Q: The target is a DUF6881 domain-containing protein from Burkholderiales, possibly just one domain of it: MEYISVVWSSGSKEDPIRMVSELDADRFERRKLEFFEDGSVDAASDFQETPRTALGTMAVPTVEEINIDRQFTAQLITAADFEALWDACR

The starting binder is a nanobody: QLQLVESGGGLVQAGGSLRLSCTASGSLFVMGWFRQGPGKEREFVAYIRVSSGSTYYADSVKGRFTISRDNAKNTLYLQMNSLKSEDTAVYYCAAISRESLHKTVWGKGTRVTVSS

This is the structural model for those sequences.
């Protein structure tokens, strides 16, 4: 599993300002948190989703690829960091 | 507005070959193919990373299918060789746009039928 955090300056209020993902070896999402400008957080997994947040079906680009675009700031995080966020926000 | 347009589907005999195309309008991180056979869930086939050209395949198609991309035409290809009846499906082009990282964009699909 790989864990990433992406900060996004999209300019749209409908878009999350931060996405935190658990990725399998092929880079498909297993769990995801999306953080929104109003402070709300949506969670998605195989067992849950919300009207605005669901697991993506396509493989997620690498941190290096995402960071090519200046609207994103992506970094690796630890499994422990992810689990803490998941338990707090799910 | 990002759009994906597939072509190249059709009827082919088992053991034959077919090439699918998908033309994209926009900047992409990842492009790939999924398929949905009769009565089955949609499944992953292959994807390519746009920047590096790295390719990835589902086990069921390794050695038979080749994904590739023409950067100048913004066009994704799937070369399908040694086709089997279980490859019968609607094939969907899919992508991650650089404009919307959190969403997968889908084409309408192209039907492939493999007859024995």
């Amino acid at each position: 599993m790989e864990y990433i955090s992406v900060v996004w300056s999209s300019g749209s209020k409908e878009d999350p300002i931060r996405m935190v993902s658990e990725l399998d070896a092929d880079r498909f999402e297993r769990r995801k948190l999306e953080f929104f400008e109003d402070g709300s957080v949506d969670a998605a997994s195989d067992f849950q989703e919300t009207p605005r947040t669901a697991l993506g079906t396509m493989a997620v680009p690498t941190v290096e690829e995402i960071n090519i675009d200046r609207q994103f700031t992506a970094q690796l995080i630890t499994a422990a960091d992810f689990e803490a966020l998941w338990d707090a926000c799910r | 507005q990002l759009q994906l347009v597939e072509s190249g589907g059709g009827l082919v005999q088992a053991g034959g070959s077919l090439r699918l195309s998908c033309t994209a309008s926009g900047s992409l991180f990842v492009m790939g193919w999924f398929r949905q056979g009769p009565g089955k869930e949609r499944e992953f086939v292959a994807y390519i990373r746009v920047s590096s050209g790295s390719t990835y395949y589902a086990d069921s198609v390794k050695g038979r299918f080749t994904i590739s991309r023409d950067n100048a035409k913004n066009t994704l290809y799937l070369q399908m060789n040694s086709l089997k009846s279980e490859d019968t499906a609607v094939y969907y082009c899919a992508a991650i746009s650089r404009e919307s990282l959190h969403k997968t964009v889908w084409g309408k699909g192209t039907r492939v039928t493999v007859s024995s």

Where does it sit on the target?

A: The site includes the target's helix residues E65, I66 and I68, strand residues such as W8, M19, E34 and F72, and loops around D26–F28 and T57–T62. Numbering is sequential along each chain, with no antibody scheme. All structures and binding changes here are computed rather than measured.

Q: The first trial pairs Y47→H with S52→G, in and around the binder's CDR2. What happens?

A: Y47 hydrogen-bonds to the backbone of target D26 and rests on F28 and A59, while S52 only grazes target E65. Predicted affinity falls far below that of the parent, meaning the best design so far. No reliable pose emerges, and the loss cannot be assigned to either substitution alone.

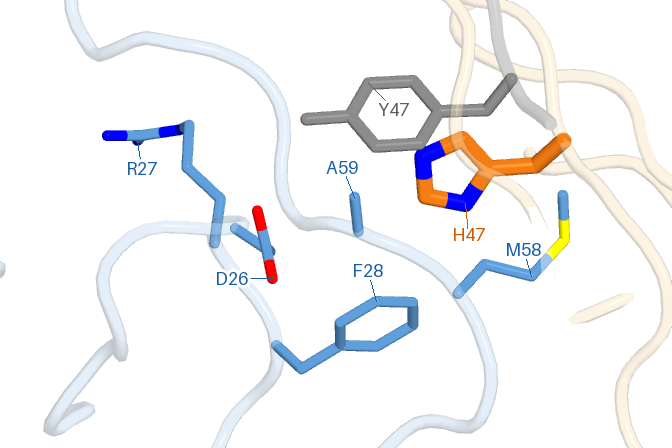
Y47→H is shown near target D26, F28 and A59, with the old side chain gray, the new one orange and target residues blue. Only one of the repeated predictions is pictured each time, with dashes for its possible hydrogen bonds; the text follows the consensus of the predictions, so the two can differ.

Q: What about S51→L in CDR2?

A: S51 hydrogen-bonds to target E65. The substitution is predicted to improve binding and is carried forward. Leucine lies against E65 and I68, suggesting that nonpolar contact with this helix is worth more than the serine's bond.

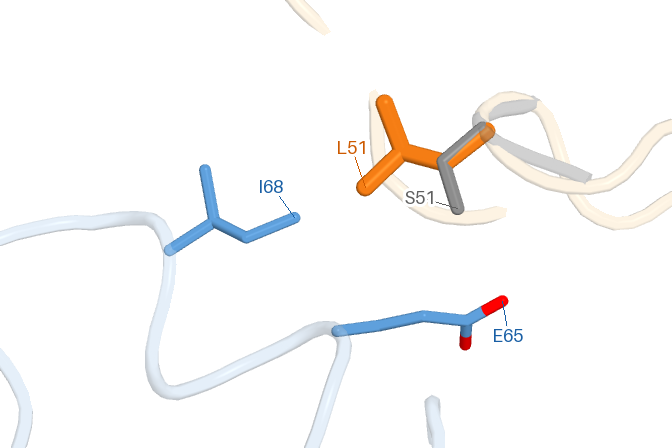
S51→L is shown beside target E65 and I68.

Q: How does H102→N in CDR3 fare?

A: H102 contacts target W8, P16 and M19. Predicted affinity rises, and this variant becomes the parent. Asparagine keeps W8 and M19 and adds a hydrogen bond to target E34, while binder L101 gains contact with M19. The new bond probably helps outweigh some packing lost elsewhere.

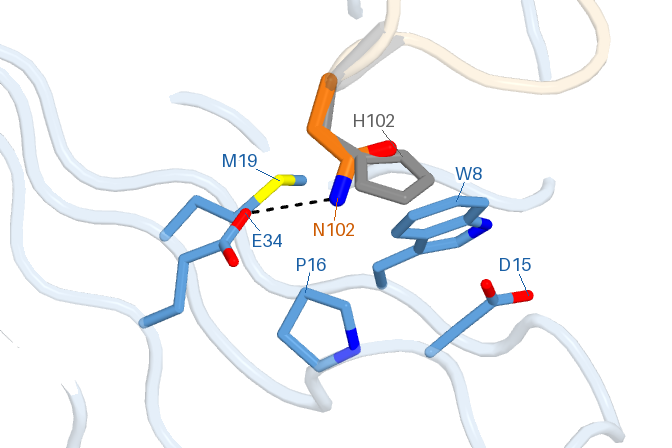
H102→N is shown among target W8, P16, M19 and E34.

Q: And R98→L together with T104→V, both in CDR3?

A: R98 forms a salt bridge with target D69 and bonds through its backbone to Q71. T104 hydrogen-bonds to target T57 and the backbone of M58, and also leans on M58. The pair brings a large predicted loss, with no dependable pose. Both substitutions remove polar groups that have partners, so either or both could be responsible.

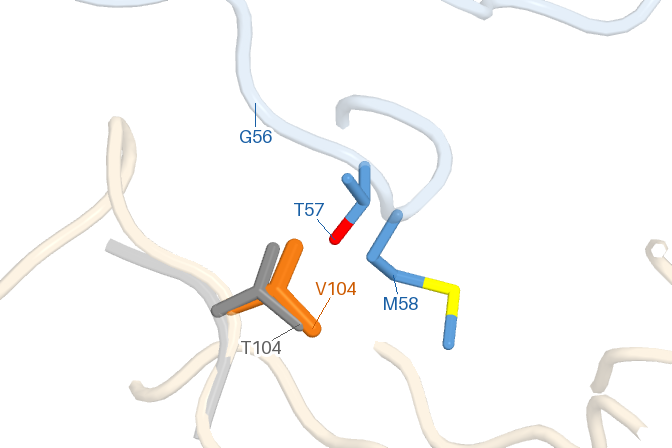
T104→V is laid onto the parent's pose beside target G56, T57 and M58.

Q: What comes of combining Y56→K, just past CDR2, with I96→L in CDR3?

A: Y56 has no consistent target contact, and I96 touches target M58. The variant is superior by the score, so both substitutions are kept. K56 forms a salt bridge with target D26, and L96 rests on P61. Binder S52 also gains a hydrogen bond to target E65, and binder S100 reaches W8. Charge pairing and altered packing may both help, but this trial cannot separate them.

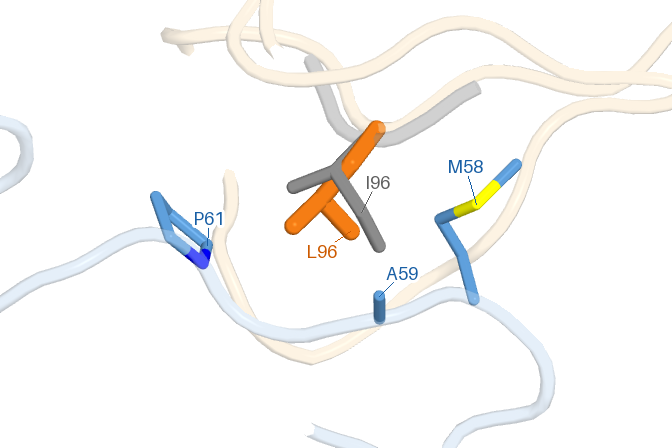
I96→L is shown with target M58, A59 and P61.

Q: What does A94→Y do at the base of CDR3?

A: A94 only brushes target M58. The variant is a far poorer predicted binder and is set aside. It has no trustworthy pose to inspect, though a tyrosine ring may simply not fit where a methyl group sits.

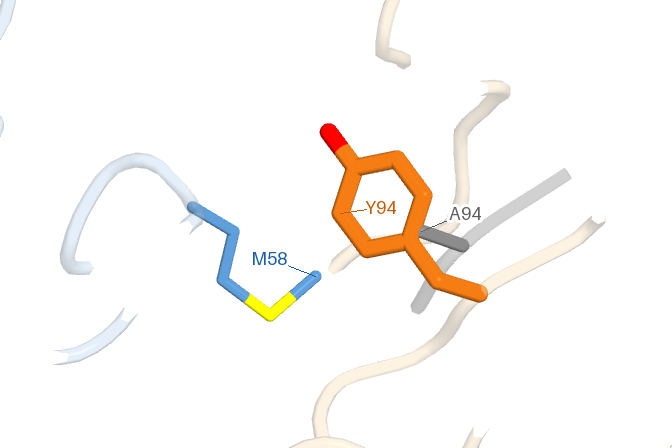
A94→Y is shown next to target M58.

Q: How about F29→I in CDR1?

A: F29 nestles against target P61, I66 and F72. Predicted affinity falls sharply. Isoleucine touches P61 and E65 but misses I66 and F72, and binder R98 loses its salt bridge to target D69. The long, flat ring seems to reach into this hydrophobic patch as a shorter, branched chain cannot.

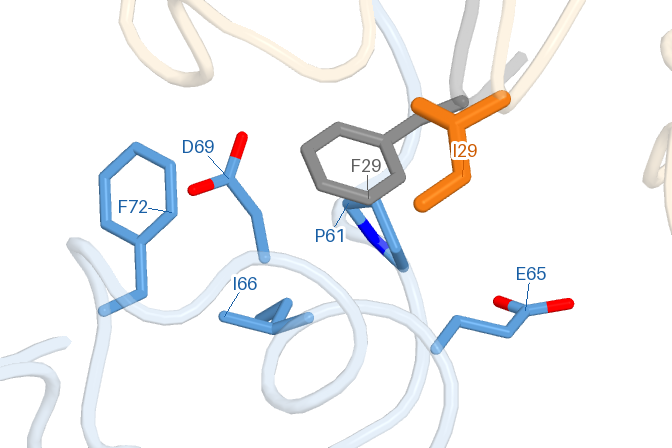
F29→I is shown with target P61, E65, I66 and F72.

Q: And its neighbor, V30→Q?

A: V30 sits against target M58 and P61. The substitution is predicted to impair binding severely. Glutamine hydrogen-bonds to the backbone of target A59, but the valine's packing disappears, as does the bond from binder T104 to the M58 backbone. The new bond apparently cannot repay the loss of a close nonpolar fit.

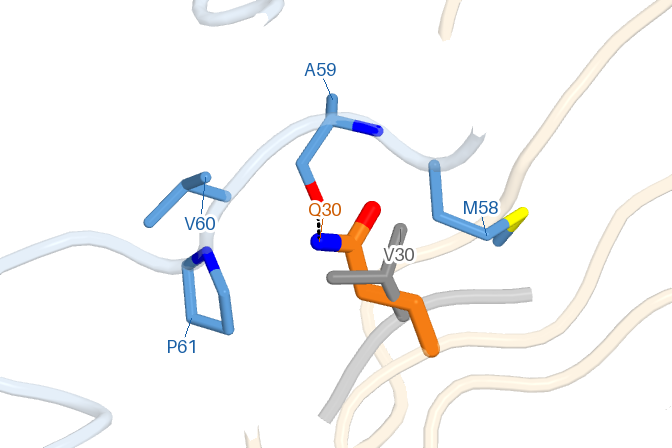
V30→Q is shown along target M58, A59, V60 and P61.

Q: What happens with L96→K in CDR3?

A: L96 rests on target P61. Predicted binding is essentially unchanged, and the parent keeps leucine. Lysine lies along target M58 and hydrogen-bonds to its backbone. Other contacts come and go, with binder F34 gaining target T57 and binder L101 losing V6, so the effects plausibly cancel.

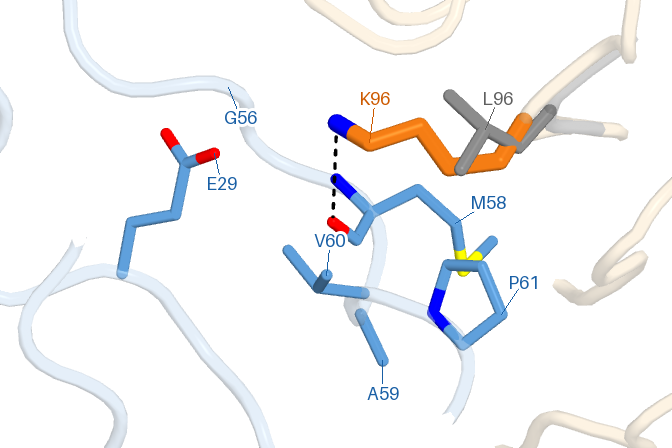
L96→K is shown near target M58, A59 and P61.

Q: How does S52→P in CDR2 compare?

A: In this parent, S52 hydrogen-bonds to target E65. The variant is inferior by the score. Proline still touches E65 but cannot donate a hydrogen bond, and binder L51 loses its contact with E65. The missing hydroxyl, a stiffer loop or both could explain the result.

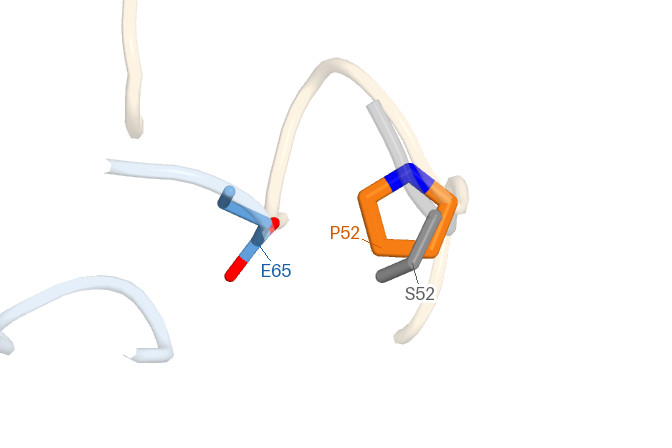
S52→P is shown beside target E65.

Q: What about Y47→V, at the edge of CDR2?

A: Y47 still bonds to the backbone of target D26 and lies on F28 and A59. The predicted loss is large. Valine makes only glancing contact with target M58 and A59. It is probably too short to replace the ring against F28, and it has no hydroxyl to offer D26.

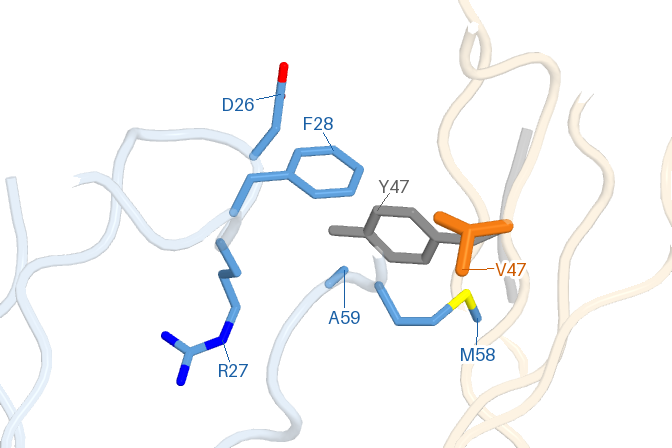
Y47→V is shown with target D26, F28, M58 and A59.

Q: What does V30→F do in CDR1?

A: The parent's valine contacts target M58 and P61. The variant is far inferior by the score and cannot be placed on the target with confidence. Crowding is a likely cause. Taken with the glutamine result, this suggests a space suited to a side chain that is both small and nonpolar.

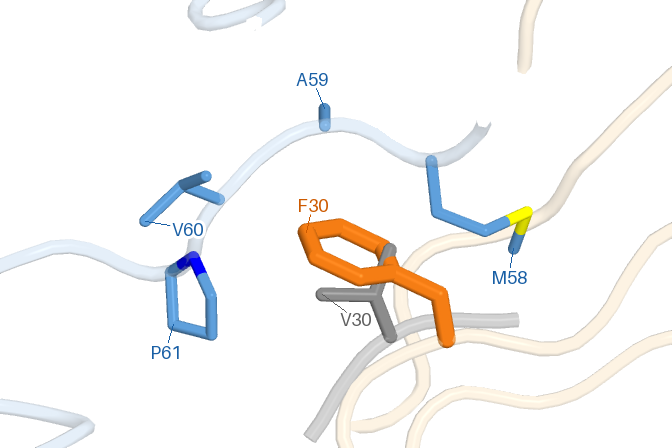
V30→F is shown near target M58, A59, V60 and P61.

Q: And T104→W in CDR3?

A: T104 touches target M58 and hydrogen-bonds to its backbone and to T57. Predicted affinity falls steeply, and the pose is too uncertain to show new contacts. Tryptophan removes the hydroxyl and adds considerable bulk, either of which could upset the close approach to this target loop.

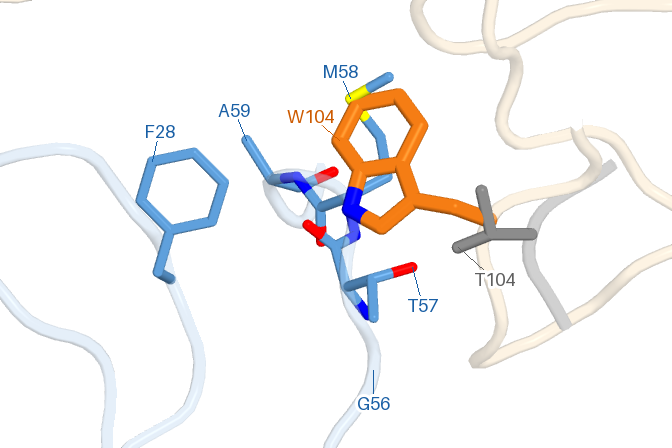
T104→W is laid onto the parent's pose near target F28, T57 and M58.

Q: What happens when N102→H restores the starting residue?

A: N102 contacts target W8 and M19 and hydrogen-bonds to E34. The reversal gives a much poorer predicted binder, so asparagine stays. Histidine keeps W8 and M19 but lacks the E34 bond, and binder T104 loses its bond to target T57. Both directions of this exchange suggest that the polar contacts account for asparagine's advantage.

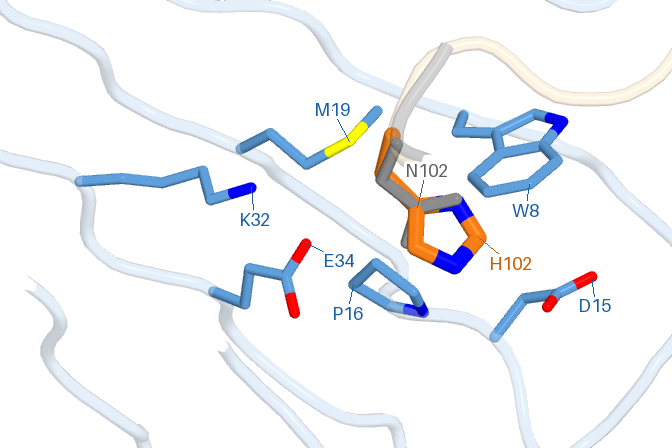
N102→H is shown among target W8, M19 and E34.

Q: How does E99→T in CDR3 fare?

A: E99 merely skims target W8 and Q71. Predicted affinity holds about level, and the parent retains glutamate. Threonine is similarly loose against W8, Q71 and F72, so neither side chain appears to contribute much.

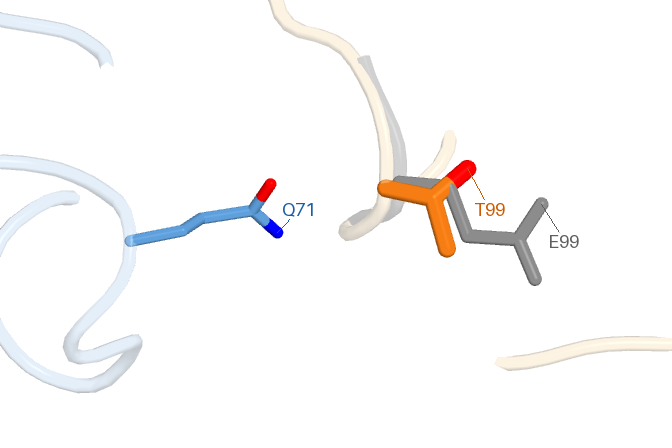
E99→T is shown beside target Q71.

Q: What about T104→H in the same loop?

A: T104 has its hydrogen bonds to target T57 and the M58 backbone, along with packing against M58. Histidine is predicted to impair binding and is not kept. It touches target G56 and M58 without those bonds. Binder K103 gains a salt bridge to target D15, but that seems insufficient to compensate.

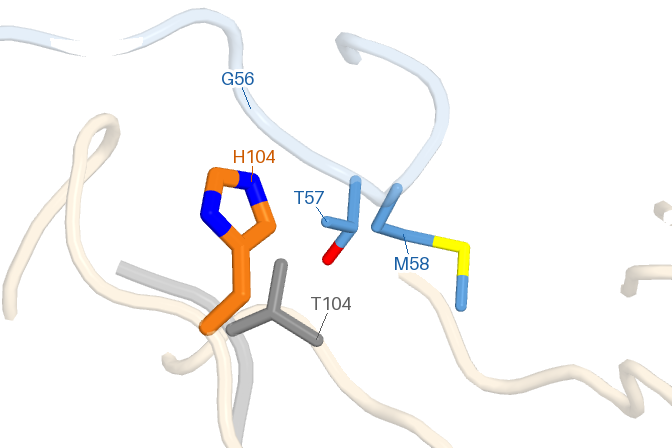
T104→H is shown with target G56, T57 and M58.

Q: Which design is best overall?

A: The one carrying S51→L, Y56→K, I96→L and H102→N. It is a far better predicted binder than the start, and its interface is modelled with confidence.

Its sequence is: QLQLVESGGGLVQAGGSLRLSCTASGSLFVMGWFRQGPGKEREFVAYIRVLSGSTKYADSVKGRFTISRDNAKNTLYLQMNSLKSEDTAVYYCAALSRESLNKTVWGKGTRVTVSS

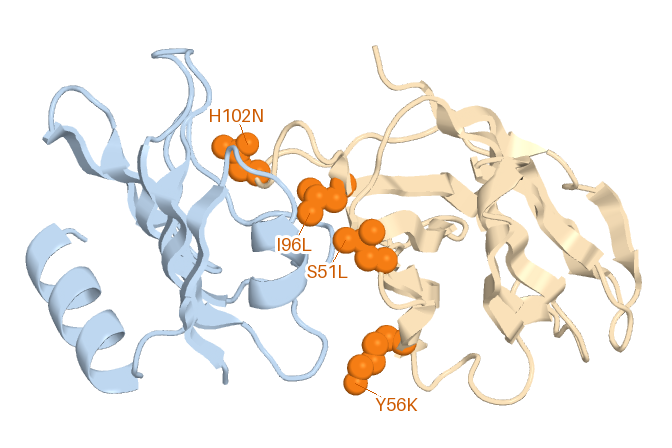
The whole final complex is shown with the target pale blue, the binder pale orange and the side chains that differ from the start as orange spheres.

Q: What does this target want from a binder?

A: The predictions favor a closely fitted hydrophobic center. Aromatic F29 and aliphatic L101 on the binder cover target P61, I66 and F72, while small V30 fits against M58 and P61. Tyrosine at binder position 47 supplies both a ring for target F28 and a bond to the D26 backbone, and leucine at 51 suits the helix around I68.

Around that center, they favor compact hydrogen-bonding residues on the binder: N102 for target E34, T104 for T57 and the M58 backbone, and S52 for E65. Positive binder residues R49, K56 and R98 pair with target E65, D26 and D69 respectively, though no trial isolates their contributions. Binder positions 96 and 99 tolerate lysine and threonine respectively.

The predictions argue against bulk at binder positions 30, 94 and 104, glutamine at 30, proline at 52, histidine at 102, and replacing the rings at 29 and 47 with smaller branched side chains.